A tryptophan on a helix stands out in the binding site of this target, a GGDEF domain-containing protein from Betaproteobacteria. Hydrophobic and charged side chains surround it.

Target sequence: MTEDLAALDRFTTVLEWLLAVRERRIELANVVLIHVCFHDRQRLGDAYGASEAHHMLAELGNRLRQAFRKSDLVARDGTDFWILIPYEVPATVTERVATLVDMAAKDGLDIVDRDIGFYSLAGTDSGDEAFTSAAAFLDYLKQHEQTTYRWQHVQLAT

Starting minibinder, 66 residues: MKRYELTFKNSKFPYEQTLIVTQDDDGELSLDRLDINGKSLPPSDLPPFILDIFIELARERLKKAN

Modelled complex:
């Protein structure tokens, strides 16, 4: 519990730094933001109870942290998972994340829809949106993940 | 050994960002602290690829000063 809150706080603080400096013509090392989203939190709670649904999501978080061990920047916020990694080819990253999510789905999370979003931070949001915080940026991505691709958006079938 | 306090402003963010770095006698930089909006991040909490981004930012700033 406390570890999840500390990880989320560290994640958002790092992301805020990255967003604040990207306009200085200093190229970010290619940094990729990954979003794994499970829809319909209520259905998970109804089917399994809040405690078991939490355990299932926490276990996926642990698997993601192990798969991306070179980065300590894996955070969970409810049914949303956020990951910062150095650049990889989108198809390769998509396959690795989807495999982990599909394994969790076999354990019971497949009763709800889920999506994976991939976003490059280098030079991508330069024209249209002025974000004053990392929180505002993440909220934008949640609301537009189906209609605003930076890179690739993959909906995994139930 | 020299210590620098490098302050950066962003037109879209209301906060200054500050990097505290140390340069050894060989010219190599190490990051001591990152400050934004009253929050400090110790470098030990950051993955290497993130540290590299901020070290390069500091190196570029110091090259302009020379």
């Amino acid at each position: 519990m406390t570890e999840d809150l500390a990880a989320l706080d560290r994640f958002t603080t790092v992301l805020e730094w990255l967003l604040a400096v990207r306009e200085r013509r200093i190229e970010l090392a290619n940094v990729v933001l990954i979003h794994v989203c499970f829809h319909d939190r209520q259905r998970l709670g109804d089917a399994y109870g809040a405690s078991e649904a939490h355990h299932m999501l926490a276990e996926l978080g642990n698997r993601l942290r192990q798969a991306f061990r070179k980065s300590d920047l894996v955070a969970r916020d409810g049914t949303d998972f956020w990951i910062l990694i150095p650049y990889e080819v989108p198809a390769t990253v998509t396959e690795r994340v989807a495999t982990l999510v599909d394994m969790a789905a076999k354990d019971g999370l497949d009763i709800v829809d889920r999506d994976i979003g991939f976003y490059s931070l280098a030079g991508t949001d330069s024209g249209d949106e002025a974000f004053t915080s990392a929180a505002a940026f993440l909220d934008y991505l949640k609301q537009h993940e189906q209609t605003t691709y930076r890179w690739q958006h993959v909906q995994l079938a139930t | 050994m020299k210590r620098y306090e490098l302050t950066f402003k962003n037109s879209k963010f209301p906060y200054e960002q500050t990097l505290i770095v140390t340069q050894d006698d060989d010219g190599e930089l190490s990051l001591d602290r990152l400050d934004i909006n009253g929050k400090s991040l110790p470098p030990s909490d950051l993955p290497p690829f993130i540290l590299d981004i901020f070290i390069e930012l500091a190196r570029e700033r110091l090259k302009k000063a020379n």

Initially, the binder's Gln17, Leu19, Leu34, Ile36 and Phe54 gather around that tryptophan, target Trp17. Every structure and outcome here is a computational model's assessment, and none comes from a laboratory measurement.

## Helix positions 49, 50 and 60

What does F49Y/I50V/E60Q do to the starting design?

Prediction: The modelled interaction is about unchanged, and the starting design remains the current lead. Binder Tyr49 adds hydrogen bonds to the backbone of target Leu84 and Ile85, while the shorter Val50 loses target Leu18 and Leu73. Binder Gln60 makes only glancing contact. Gains and losses may cancel.

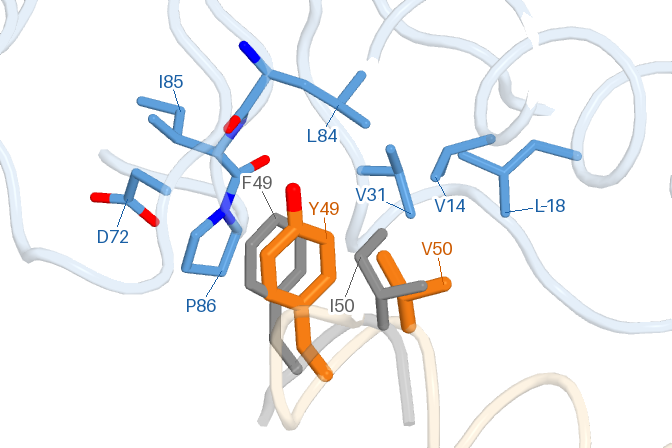
F49Y/I50V, with old side chains gray, new ones orange, and target residues including Val14, Leu18, Leu84 and Ile85 blue. In every panel, a dashed line is a polar contact in that particular model; some don't hold up in repeat predictions, and the text doesn't count them.

## Asparagine at 12

How does K12N/D45E/F54Y fare?

Prediction: It is a far poorer predicted binder, with no reliable placement on the target. Asparagine cannot keep binder Lys12's salt bridge to target Glu23, and F54Y adds a hydroxyl to a ring lying against target Trp17. Either could be costly.

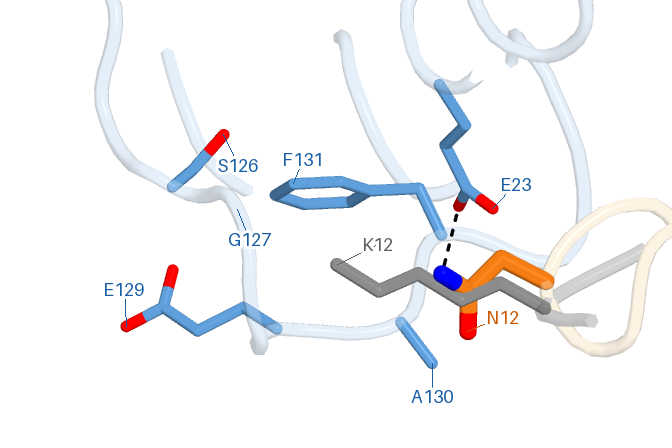
K12N near target Glu23, Glu129 and Phe131.

## Aspartate at 12

What about K12D/L46I/F54Y?

Prediction: This design is far inferior by the score, and its position is uncertain. Binder Asp12 could repel target Glu23. Like the previous design, however, it both removes binder Lys12 and introduces Tyr54, so their effects cannot be separated.

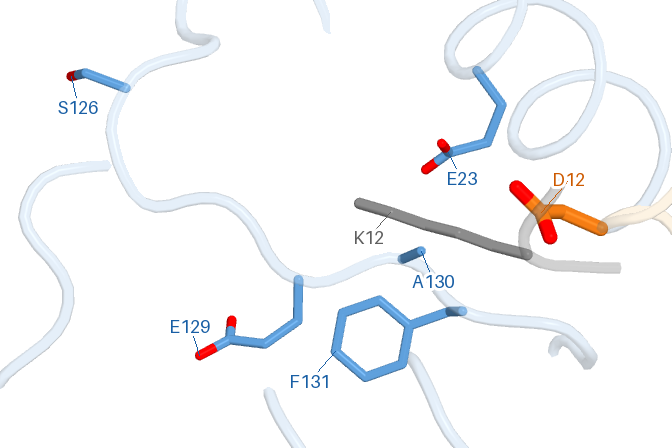
K12D near target Glu23, Ser126 and Glu129.

## Positions 13, 19 and 36

How does the complex respond to F13M/L19H/I36N?

Prediction: The modelled interaction gets much weaker, and no dependable arrangement emerges. In the current lead, binder Phe13 nestles among target Glu16, Leu19, Ala20, Thr132 and Ser133, while binder Leu19 and Ile36 cover target Trp17. Removing the ring and making that cover polar probably sacrifices hydrophobic packing.

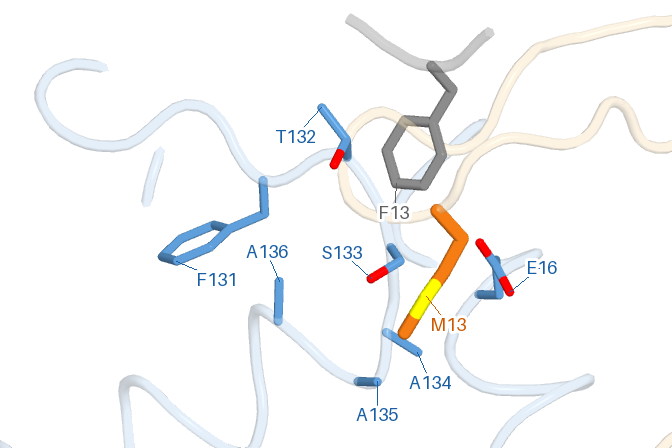
F13M overlaid on the earlier design's pose, near target Glu16, Thr132 and Ser133.

## Positions 10 and 35

What follows from N10F/D35E?

Prediction: The design is a better predicted binder and becomes the current lead. Binder Phe10 gives up asparagine's hydrogen bond to the backbone of target Ala20 but lies against both Ala20 and Glu23. Binder Glu35 has no lasting target contact, so the ring's broader coverage of the helix is the likelier cause, though it is not tested alone.

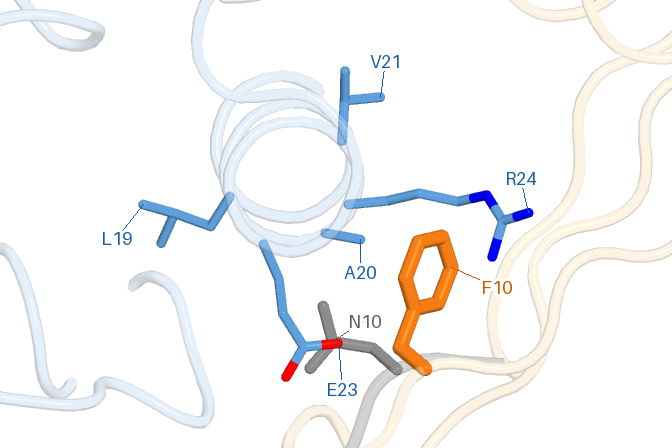
N10F beside target Ala20, Glu23 and Arg24.

## Positions 17 and 50

How does Q17H/I50V compare with the current lead?

Prediction: It is inferior by the score. Binder His17 settles against target Trp17, but Val50 reaches only target Val14, where isoleucine also reaches Leu18. Both designs with Val50 lose that contact, suggesting that valine is too short for this hydrophobic patch.

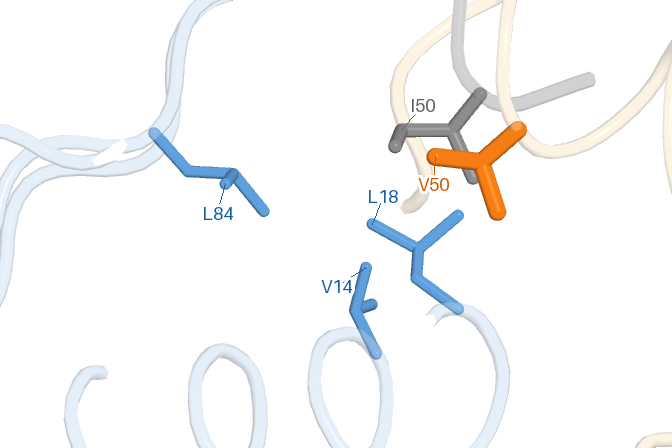
I50V with target Val14, Leu18 and Leu84.

## Positions 11 and 53

What is the effect of S11I/I53W?

Prediction: The pair is predicted to destabilize the complex greatly, leaving its geometry unresolved. Binder Ile53 fits against target Leu18 and Leu28, where tryptophan may be too bulky. Branched Ile11 might also distort the binder loop, whose backbone hydrogen-bonds to target Glu23.

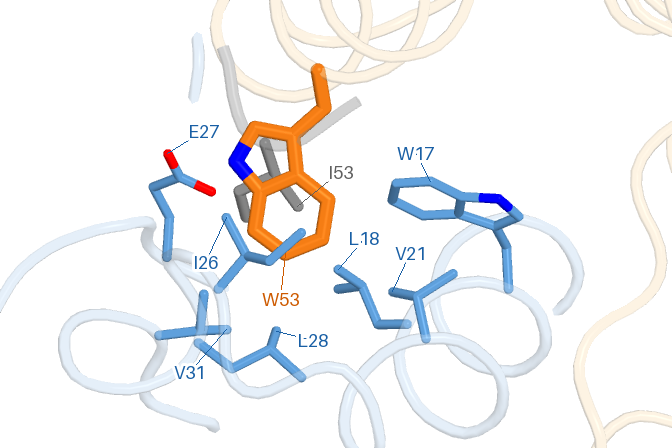
I53W among target Leu18, Val21, Ile26 and Leu28.

## Positions 8, 39 and 53

Where does F8R/K39Y/I53T leave the design?

Prediction: It is a much poorer predicted binder and cannot be placed with confidence. F8R puts positive charge near target Arg24, K39Y removes a salt bridge to target Glu16, and I53T brings a hydroxyl to target Leu18 and Leu28. Any of these may contribute.

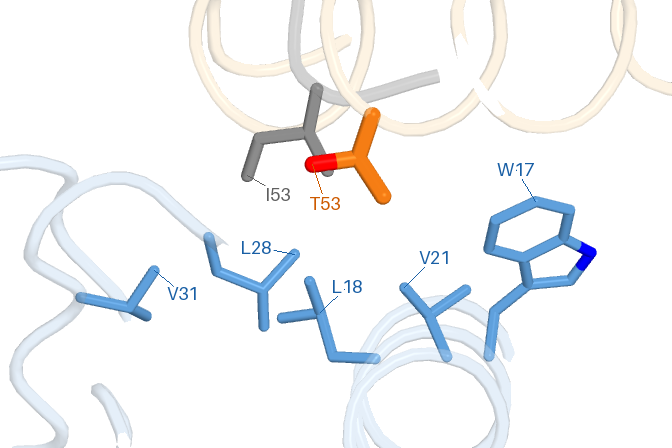
I53T with target Leu18, Val21 and Leu28.

## Two histidines and a glutamine

What happens with Y15H/Q17H/E60Q?

Prediction: The modelled interaction gets stronger, making this the current lead. Binder His17 rests on target Trp17 and hydrogen-bonds to Glu16, plausibly a good use of a ring that is also polar. Binder Gln60 trades a salt bridge with target Arg25 for packing against Ile26, while binder His15 holds no steady contact. Q17H and E60Q each appeared earlier alongside I50V without a gain, which casts further suspicion on that valine.

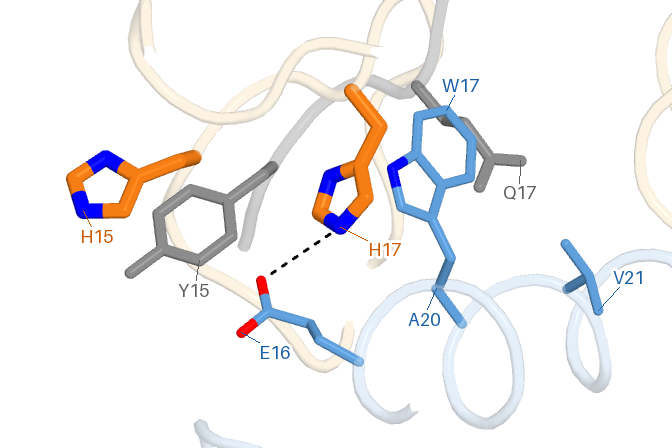
Q17H/Y15H near target Glu16, Trp17 and Ala20.

## Positions 1, 36 and 49

What does M1P/I36S/F49Y bring?

Prediction: These replacements are predicted to stabilize the complex, and all are carried forward. Binder Ser36 hydrogen-bonds to target Glu16 while still touching Trp17. Binder Tyr49 keeps the ring's contacts with target Val31, Ile85 and Pro86 and adds hydrogen bonds to the Leu84 and Ile85 backbone. Binder Pro1 has no lasting contact, so the gain probably comes from adding polar partners while keeping much of the packing.

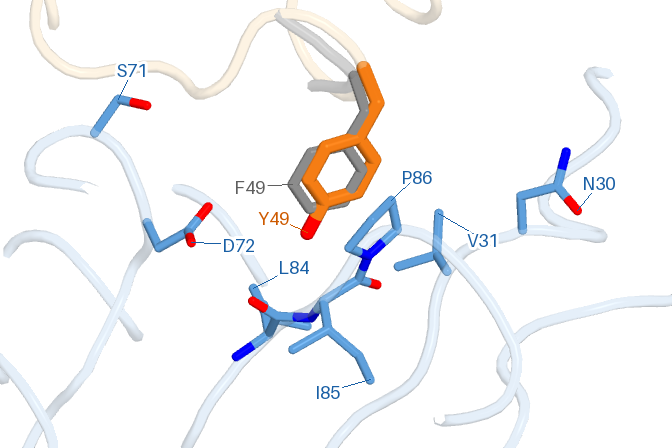
F49Y beside target Val31, Leu84, Ile85 and Pro86.

## Positions 18, 34 and 46

How does T18Y/L34D/L46Q perform?

Prediction: It is far inferior by the score, with no trustworthy bound structure. In the current lead, binder Leu34 touches target Trp17 and binder Leu46 touches target Val14. Aspartate and glutamine are costly to pull out of water and probably suit these nonpolar surfaces poorly.

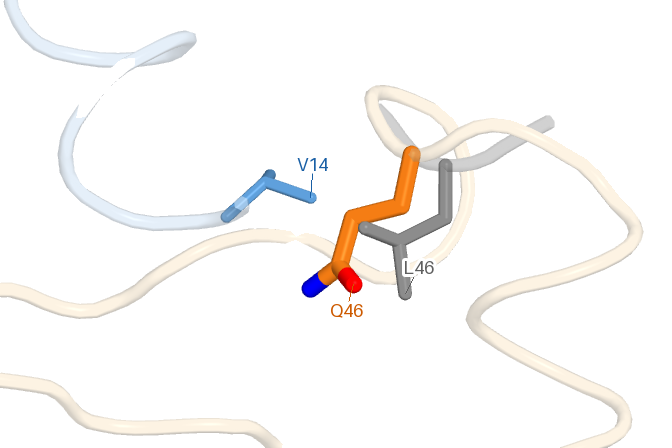
L46Q superimposed on the earlier design's pose, beside target Val14.

## Positions 12, 13 and 57

What comes of K12F/F13I/L57F?

Prediction: The modelled interaction gets weaker. Binder Phe12 loses the hydrogen bonds to target Glu23 and Glu129, and binder Ile13 keeps only target Glu16 from the broad patch that phenylalanine covers. Binder Phe57 gains target Val21, but the binder helix lets go of target Ile26. Shape seems to matter more here than hydrophobicity alone.

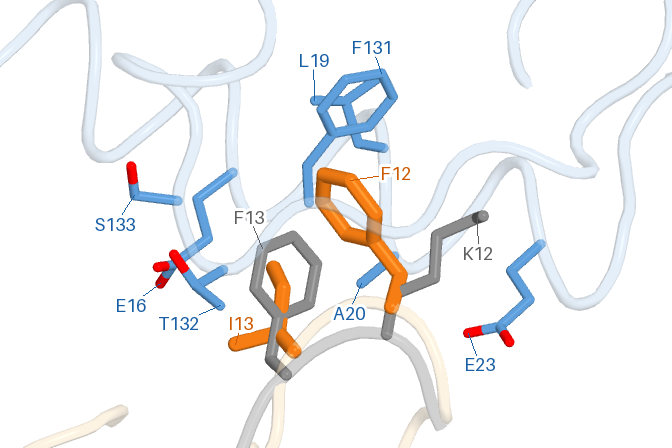
F13I/K12F near target Glu16, Glu23, Phe131 and Thr132.

## Positions 34, 47 and 57

What does L34R/P47T/L57W do?

Prediction: The result is a far poorer predicted binder whose placement is unclear. L34R brings charge to the packing around target Trp17, P47T removes a rigid ring from target Ser71 and Leu73, and L57W may crowd target Arg24 and Ile26. No single cause can be picked out.

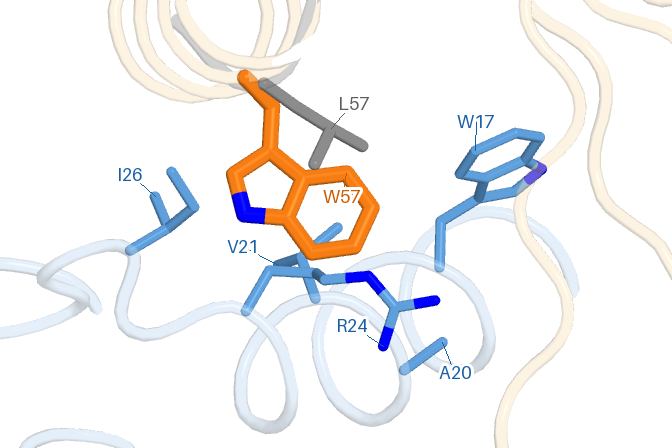
L57W laid onto the earlier design's pose, near target Val21, Arg24 and Ile26.

## A valine and two aspartates

How does P14V/K39D/L57D turn out?

Prediction: It is predicted to destabilize the complex severely. Binder Val14 gains a backbone hydrogen bond with target Thr132, and binder Asp57 a salt bridge with target Arg24. However, K39D breaks the salt bridge to target Asp9, and the binder's Lys9 and Lys12 lose their hydrogen bonds to the target. These losses apparently outweigh the new bonds.

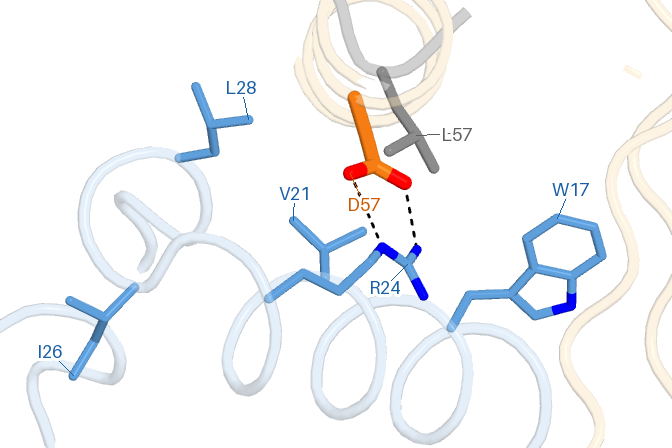
L57D among target Val21, Arg24 and Ile26.

## Positions 34 and 45

Where does L34M/D45E stand?

Prediction: It is about level by the score and is not kept. Binder Met34 lies against target Trp17 as leucine does, suggesting that another flexible nonpolar chain can serve. Binder Glu45 only grazes target Arg10 and Ser71.

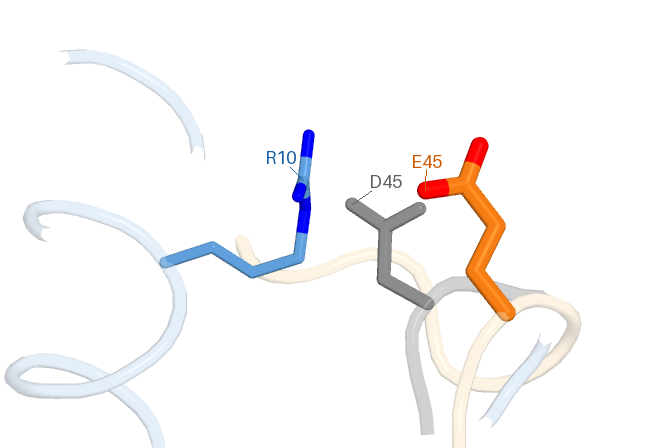
D45E beside target Arg10.

## Positions 18, 39 and 46

What is the outcome of T18N/K39R/L46K?

Prediction: The modelled interaction gets far weaker, and the binder finds no convincing position. K39R preserves the charge that pairs with target Asp9, and binder Thr18 only brushes target Trp17. That makes L46K, which puts charge beside target Val14, the main suspect, although it is not isolated.

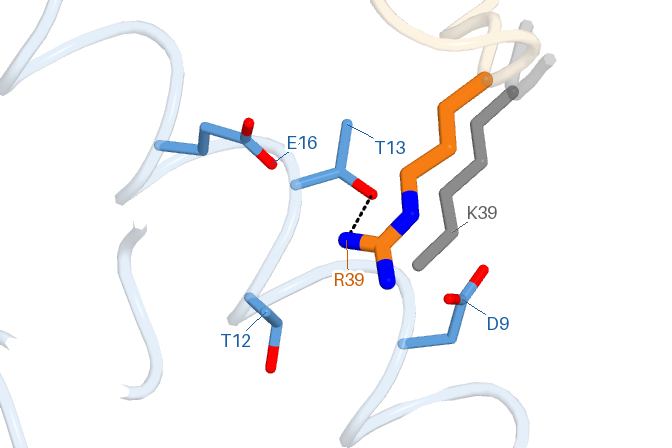
K39R near target Asp9, Thr13 and Glu16.

## What the target wants

The best design combines M1P/N10F/Y15H/Q17H/D35E/I36S/F49Y/E60Q. It is a far better predicted binder than the start, with a confidently modelled interface.

Final sequence: PKRYELTFKFSKFPHEHTLIVTQDDDGELSLDRLESNGKSLPPSDLPPYILDIFIELARQRLKKAN

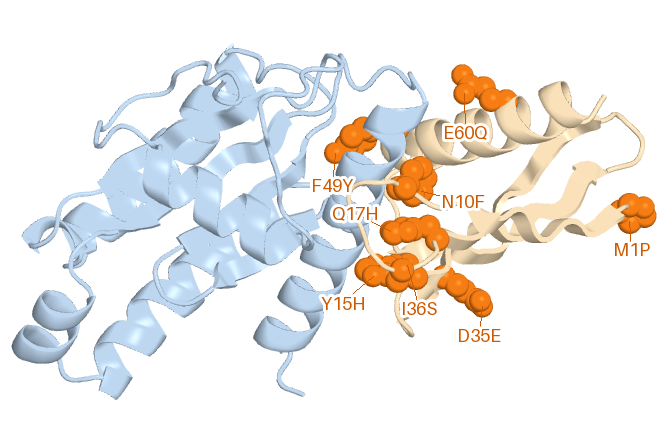
The whole final complex, with the target pale blue, the binder pale orange, and side chains that differ from the start as orange spheres.

The predictions favor enclosing target Trp17 with the binder's nonpolar Leu19, Leu34 and Phe54, edged by His17 and by Ser36, which hydrogen-bonds to target Glu16. They favor aromatic rings at binder positions 10 and 13, and a tyrosine at 49 that reaches the target's backbone. Aliphatic side chains at binder positions 46, 50, 53 and 57 cover target Val14, Leu18, Leu28 and Ile26. Binder Lys12 supplies hydrogen bonds, and Lys39 a positive partner for target Asp9.

Since the replacements come in groups, the cautions are inferences. The predictions argue against charged or polar side chains at binder positions 19, 34, 46, 53 and 57, tryptophan at 53 or 57, tyrosine at 54, shortening Ile50, and giving up Lys12, Phe13 or Lys39.